# Mutations in a minibinder against a trigger factor C-terminal domain-containing protein

The target was a trigger factor C-terminal domain-containing protein from Candidatus Sungbacteria.

Target sequence: MDIAKITDAFRTNIIEELGLEILPDEQKLRLLDKMASLAETRLMIRVGEKLSEAERAEFSNLMTEGDSEKIFAWLAGHGINVEEWLLEEVARLKSELQEQAKAVD

Starting binder: SPTLPERIANLPEYGYDFMKETAEELEEILDEDDEEQKEALKKFKEALAELKEKGPEGMFEALNDFDELLKKFGIVQ

All structures and binding changes below were computed, not measured.

## 1. Phe18→Ile + Glu25→Leu + Asp67→Glu

After Phe18→Ile + Glu25→Leu + Asp67→Glu, the binder was predicted to lose affinity relative to its parent, the starting design. In that parent, Phe18 lay against target Lys34, Ser37 and Leu38, Glu25 formed a salt bridge with target Lys34, and Asp67 contacted target Ile45. Leucine cannot form that bridge, but the variant had no reliable placement from which to assign a cause.

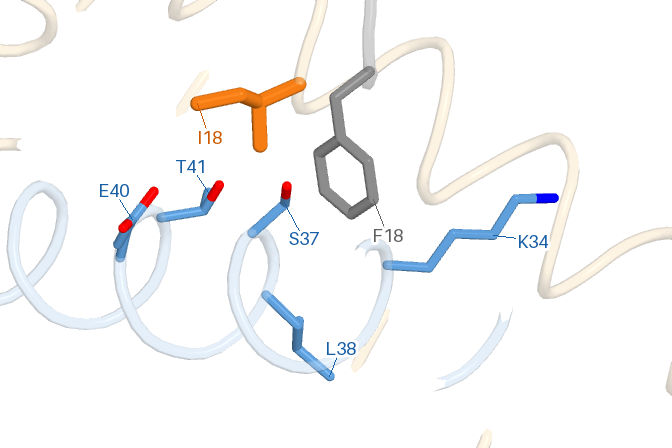
Phe18→Ile near target Lys34, Ser37 and Leu38, with the old side chain gray, the new one orange and target residues blue. Throughout, dashed lines are the polar contacts of just the one model drawn; the description keeps to bonds found in a majority of the models.

## 2. Leu11→Phe

For Leu11→Phe, expected binding was far stronger than the parent's. On binder helix 1, Leu11 had contacted target Met44, whereas the phenyl ring reached both Met44 and Thr41, probably filling this largely nonpolar patch more completely. Binder Pro12 also gained contact with target Met63. This variant became the parent.

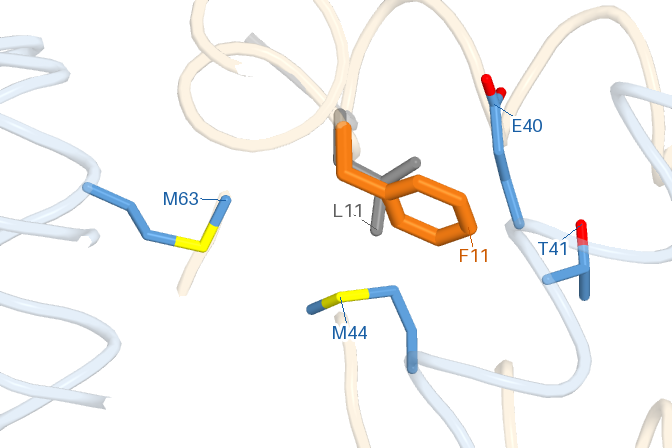
Leu11→Phe with target Glu40, Thr41, Met44 and Met63.

## 3. Glu21→Arg

Under Glu21→Arg, modelled binding was worse. Glu21 had grazed target Lys34, while arginine made no lasting contact. A positive charge near that lysine may have been unfavorable.

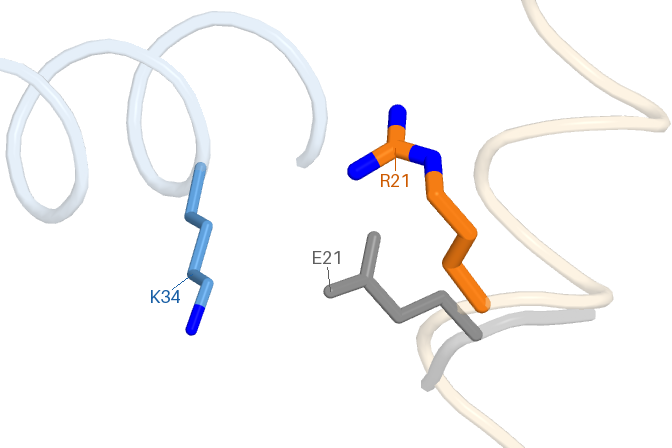
Glu21→Arg with target Lys34.

## 4. Pro5→Ser + Ile8→Pro + Ala9→Ser

The Pro5→Ser + Ile8→Pro + Ala9→Ser variant was predicted to bind far less tightly than the parent. Position 5 lost target Phe72, position 8 lost Met44 and Phe72, and position 9 left Ser68 to brush Met63 and Thr64. The binder shifted, breaking its Arg7 salt bridge to target Glu40. Lost nonpolar contact and a helix-disrupting proline were both plausible causes.

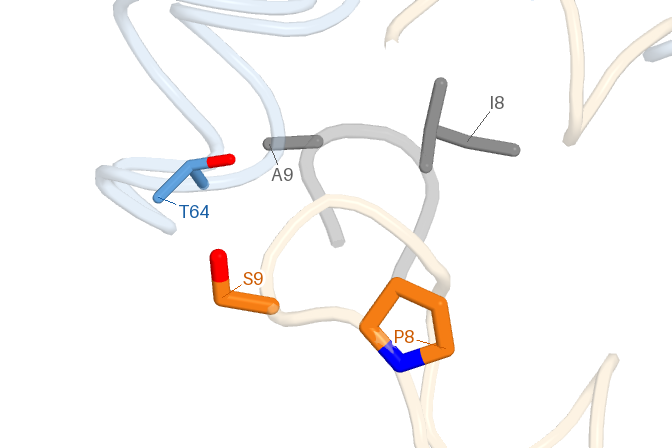
Ile8→Pro + Ala9→Ser near target Thr64, with the old binder laid onto the new pose.

## 5. Asp67→Lys

Asp67→Lys left predicted affinity about level with the parent's. On binder helix 3, lysine kept the contact with target Ile45 and replaced a like-charge approach to target Glu49 with a salt bridge. The better charge pairing brought no evident benefit, and the parent was retained.

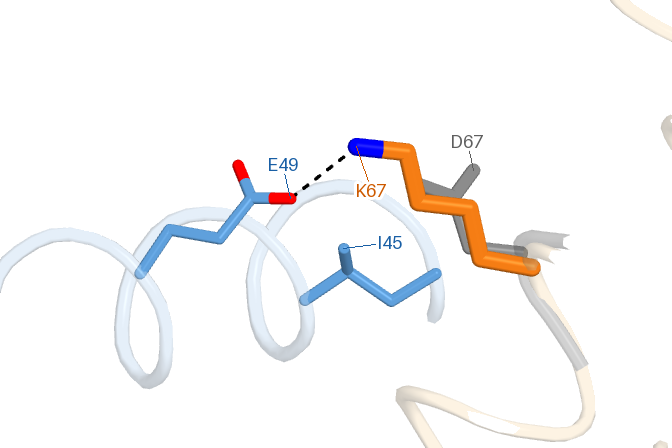
Asp67→Lys with target Ile45 and Glu49.

## 6. Phe11→Glu + Leu63→Val + Asp67→Asn

With Phe11→Glu + Leu63→Val + Asp67→Asn, binding was expected to be far weaker, and no dependable complex emerged. In the parent, Phe11 covered target Thr41 and Met44, Leu63 met Met44 and Ile45, and Asp67 met Ile45. Placing a carboxylate on the nonpolar patch may have been costly, although that mutation was not tested alone.

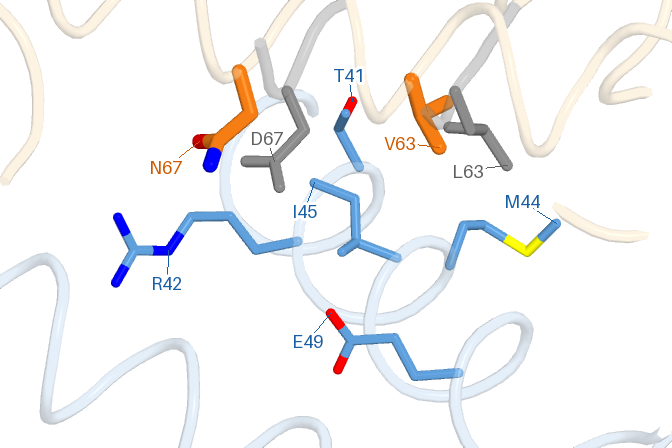
Leu63→Val + Asp67→Asn with target Thr41, Met44, Ile45 and Glu49.

## 7. Thr3→Ser + Leu63→Ala + Leu70→Ala

Under Thr3→Ser + Leu63→Ala + Leu70→Ala, computed binding improved. Position 3 made no stable contact in either form, position 63 gave up target Met44 but kept Ile45, and position 70 lost a marginal contact with target Leu38. Binder Arg7 gained a salt bridge to target Asp33. Smaller side chains may have let the binder settle differently, but no single mutation could be credited. All three were carried into the new parent.

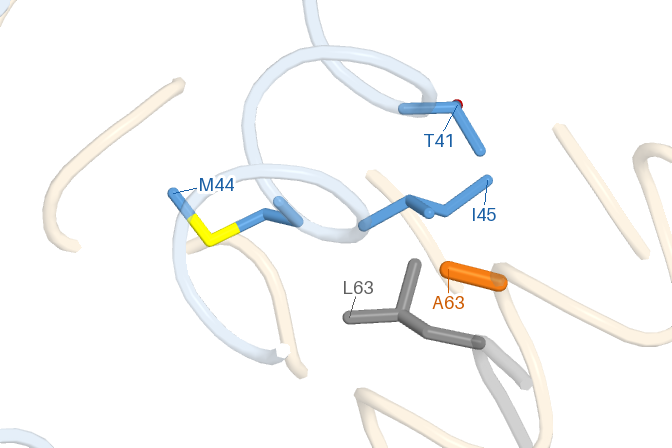
Leu63→Ala with target Thr41, Met44 and Ile45.

## 8. Pro12→Ala + Pro56→Arg + Ile75→Leu

The Pro12→Ala + Pro56→Arg + Ile75→Leu variant was modelled as binding much less tightly, and its position on the target was uncertain. Both prolines had rested against target Met63, and Pro56 also against Ser60, while Ile75 only skimmed target Leu97 and Gln100. The compact rings may have suited that surface, but their effects could not be separated.

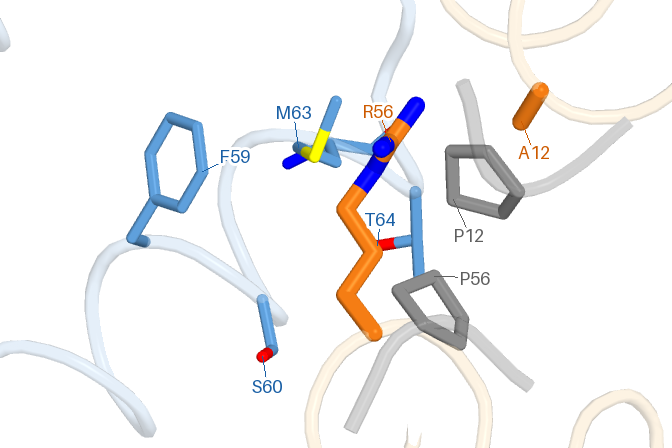
Pro56→Arg + Pro12→Ala near target Phe59, Ser60, Met63 and Thr64, with the variant laid onto the parent's pose.

## 9. Arg7→Asn + Pro56→Ser + Asn64→Val

After Arg7→Asn + Pro56→Ser + Asn64→Val, the binder showed a large loss in predicted affinity. Short, neutral Asn7 still touched target Glu40 but lacked arginine's salt bridges to Asp33 and Glu40 and its hydrogen bond to Ser37. Ser56 lost target Met63. Firmer contact between Val64 and target Ile45 apparently did not compensate.

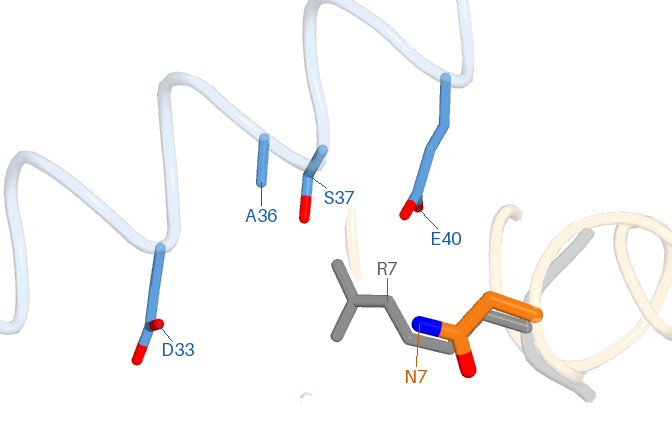
Arg7→Asn with target Asp33, Ala36, Ser37 and Glu40.

## 10. Asp67→Phe

For Asp67→Phe, expected binding was weaker than the parent's. In this parent, Asp67 contacted target Ile45 and formed a salt bridge with Arg42. The ring gave up the bridge and spread onto target Leu38 and Thr41, while binder Val76 lost Leu38 and Arg42. The added bulk may have displaced the binder's C-terminal loop.

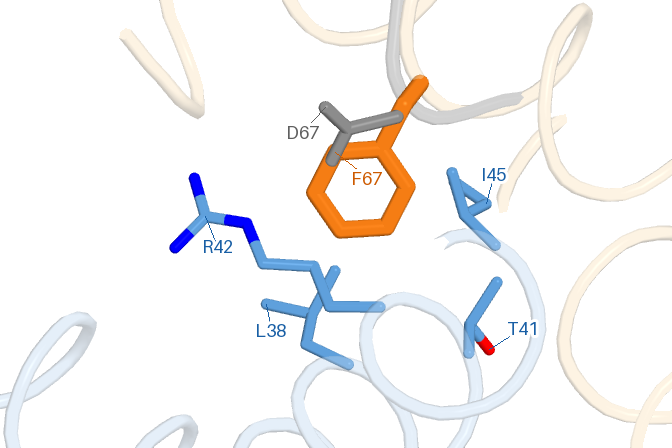
Asp67→Phe with target Leu38, Thr41, Arg42 and Ile45.

## 11. Pro5→Ala + Ala9→Lys + Val76→Ile

Under Pro5→Ala + Ala9→Lys + Val76→Ile, modelled binding was far worse. Ala5 kept target Phe72 but lost Ile3, position 9 moved from target Ser68 to Gly66, and Ile76 kept target Arg42 but lost Leu38. Both ends of the binder thus lost nonpolar contacts, leaving the cause unresolved.

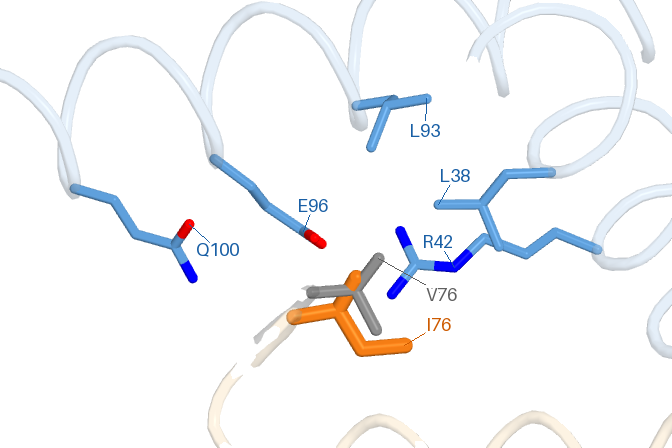
Val76→Ile with target Leu38, Arg42, Leu93, Glu96 and Gln100.

## 12. Pro5→Ser + Ala9→Lys + Asn64→Lys

The Pro5→Ser + Ala9→Lys + Asn64→Lys variant was predicted to bind far less tightly. Ser5 lost target Ile3, and position 64 remained marginal at target Ile45. Lys9 kept target Ser68 and hydrogen-bonded to the Gly66 backbone, but binder Ile8 lost target Leu43. Sharing Lys9 with the previous variant made that residue a suspect.

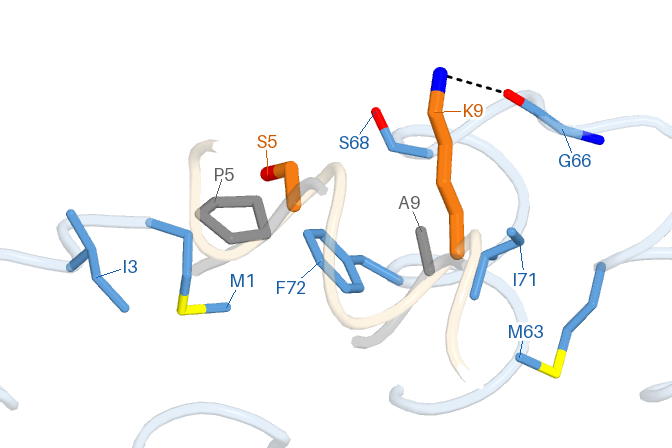
Ala9→Lys + Pro5→Ser with target Ile3, Gly66, Ser68 and Phe72.

## 13. Glu6→Asp

After Glu6→Asp, computed affinity roughly matched the parent's. The shorter acid turned a glancing contact with target Ser68 into a hydrogen bond, perhaps worth little in competition with water. The mutation was not kept.

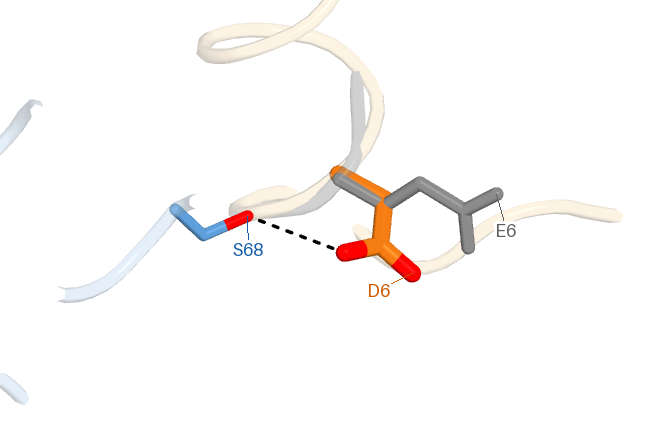
Glu6→Asp with target Ser68.

## 14. Ile8→Ala + Asp67→Tyr + Glu68→Lys

For Ile8→Ala + Asp67→Tyr + Glu68→Lys, binding was expected to be much weaker. Ile8 had nestled against target Leu43, Phe72 and Val82, whereas alanine made only faint contacts, probably leaving this hydrophobic site underfilled. Tyr67 exchanged the salt bridge to target Arg42 for a hydrogen bond and added bulk where phenylalanine had already been unfavorable. Binder position 68 had no persistent contact in either form.

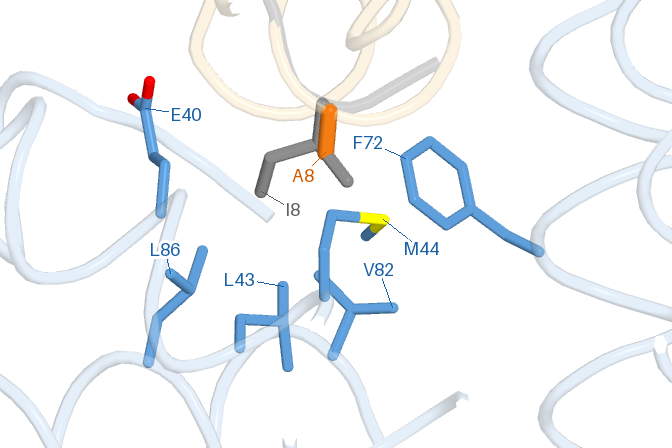
Ile8→Ala with target Leu43, Met44, Phe72 and Val82.

## 15. Phe11→Leu

Under Phe11→Leu, predicted binding was far worse. Leucine contacted target Met44 and Met63 but lost Thr41, and binder Leu4, Arg7 and Ile8 all lost packing contacts. This reversal of variant 2 suggested that the ring helped seat helix 1.

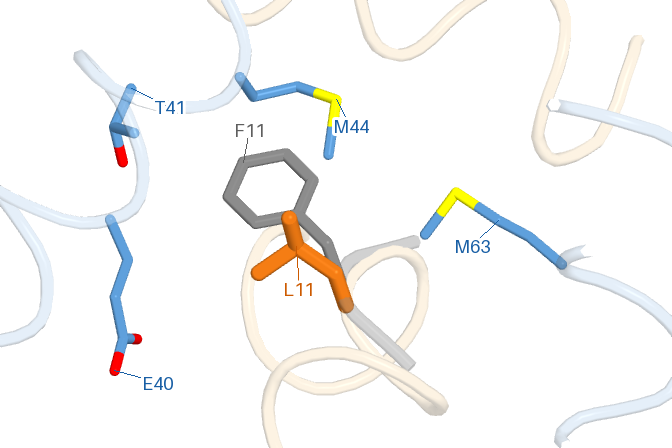
Phe11→Leu with target Glu40, Thr41, Met44 and Met63.

## 16. Phe66→Val

The Phe66→Val variant was computed to bind far less tightly and could not be placed reliably. Phe66 had only grazed target Leu38 and Thr41, so its contacts did not explain the loss. It may have supported the binder's own fold.

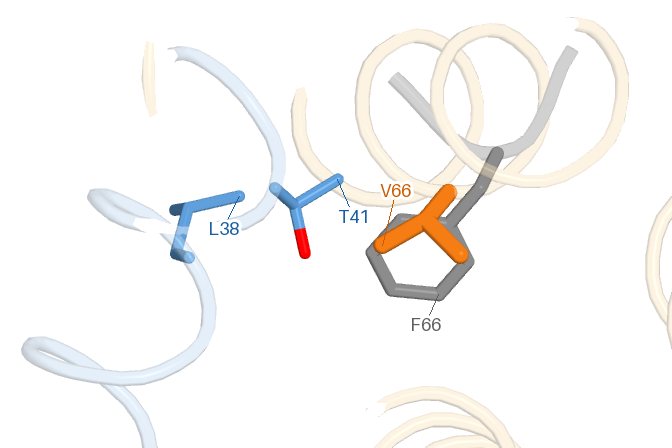
Phe66→Val with target Leu38 and Thr41.

## 17. Pro5→Arg + Asn10→Arg + Asp67→Ala

Pro5→Arg + Asn10→Arg + Asp67→Ala left predicted affinity about unchanged. Arg5 lost target Ile3 but kept Phe72 and formed salt bridges with Glu69 and Glu83. Position 10 lost faint contacts with target Met63 and Gly66, and Ala67 lost the bridge to target Arg42. Gains and losses may have cancelled, and the parent was retained.

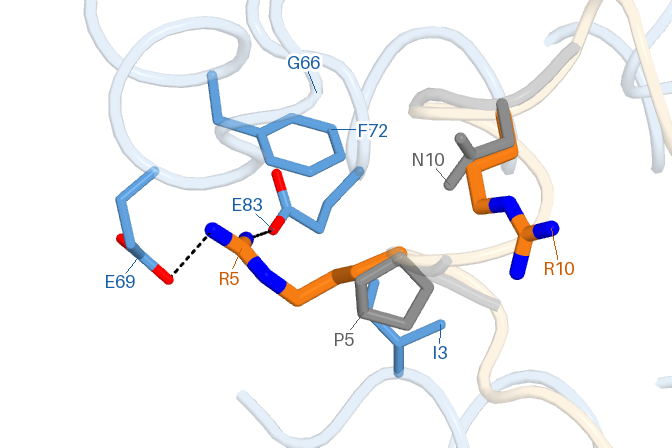
Pro5→Arg + Asn10→Arg with target Ile3, Gly66, Glu69, Phe72 and Glu83.

## 18. Ala9→Lys

For Ala9→Lys alone, expected binding was far weaker. Lysine left target Ser68 and hydrogen-bonded to the Gly66 backbone, while binder Pro5 lost target Ile3 and binder Arg7 lost its bridge to target Asp33. The long side chain probably unseated helix 1, and could have accounted for the losses in variants 11 and 12.

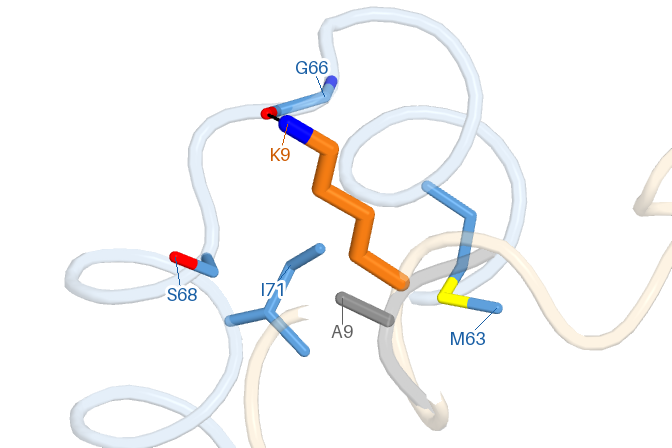
Ala9→Lys with target Met63, Gly66, Ser68 and Ile71.

## What the predictions favored

The best design was variant 7, carrying Thr3→Ser + Leu11→Phe + Leu63→Ala + Leu70→Ala. It had a confidently modelled interface and far stronger predicted binding than the starting design.

Final binder: SPSLPERIANFPEYGYDFMKETAEELEEILDEDDEEQKEALKKFKEALAELKEKGPEGMFEAANDFDELAKKFGIVQ

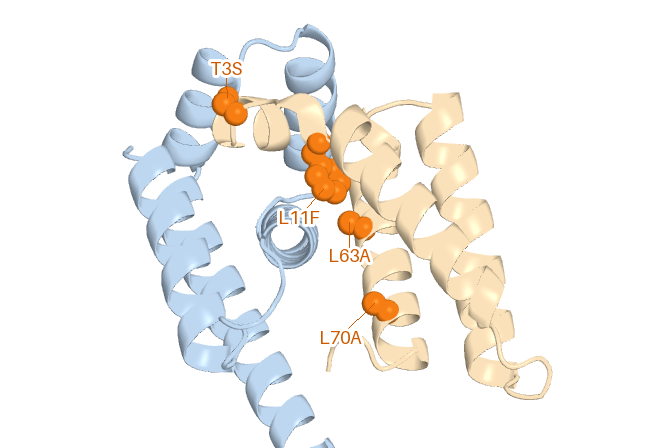
The final complex, with the target pale blue, the binder pale orange and side chains that differ from the start as orange spheres.

On binder helix 1, the predictions most clearly favored an aromatic ring at position 11, over target Thr41 and Met44, and alanine rather than lysine at position 9, beside target Ser68. Combined mutations also pointed to a sizeable hydrophobic residue at position 8, against target Leu43, Phe72 and Val82, and arginine at position 7, facing target Asp33 and Glu40.

On helix 3, they favored keeping Phe66, while alanines at 63 and 70 were supported only as part of a group. Binder Pro56, Met59 and Phe60 covered the target surface around Met44, Phe59 and Met63, although the latter two binder residues were never varied.

The changes to avoid were shrinking position 8, 11 or 66, placing a long side chain at 9 or an aromatic ring at 67, and putting arginine at 21, near target Lys34. An added hydrogen bond or salt bridge did not by itself improve predicted binding.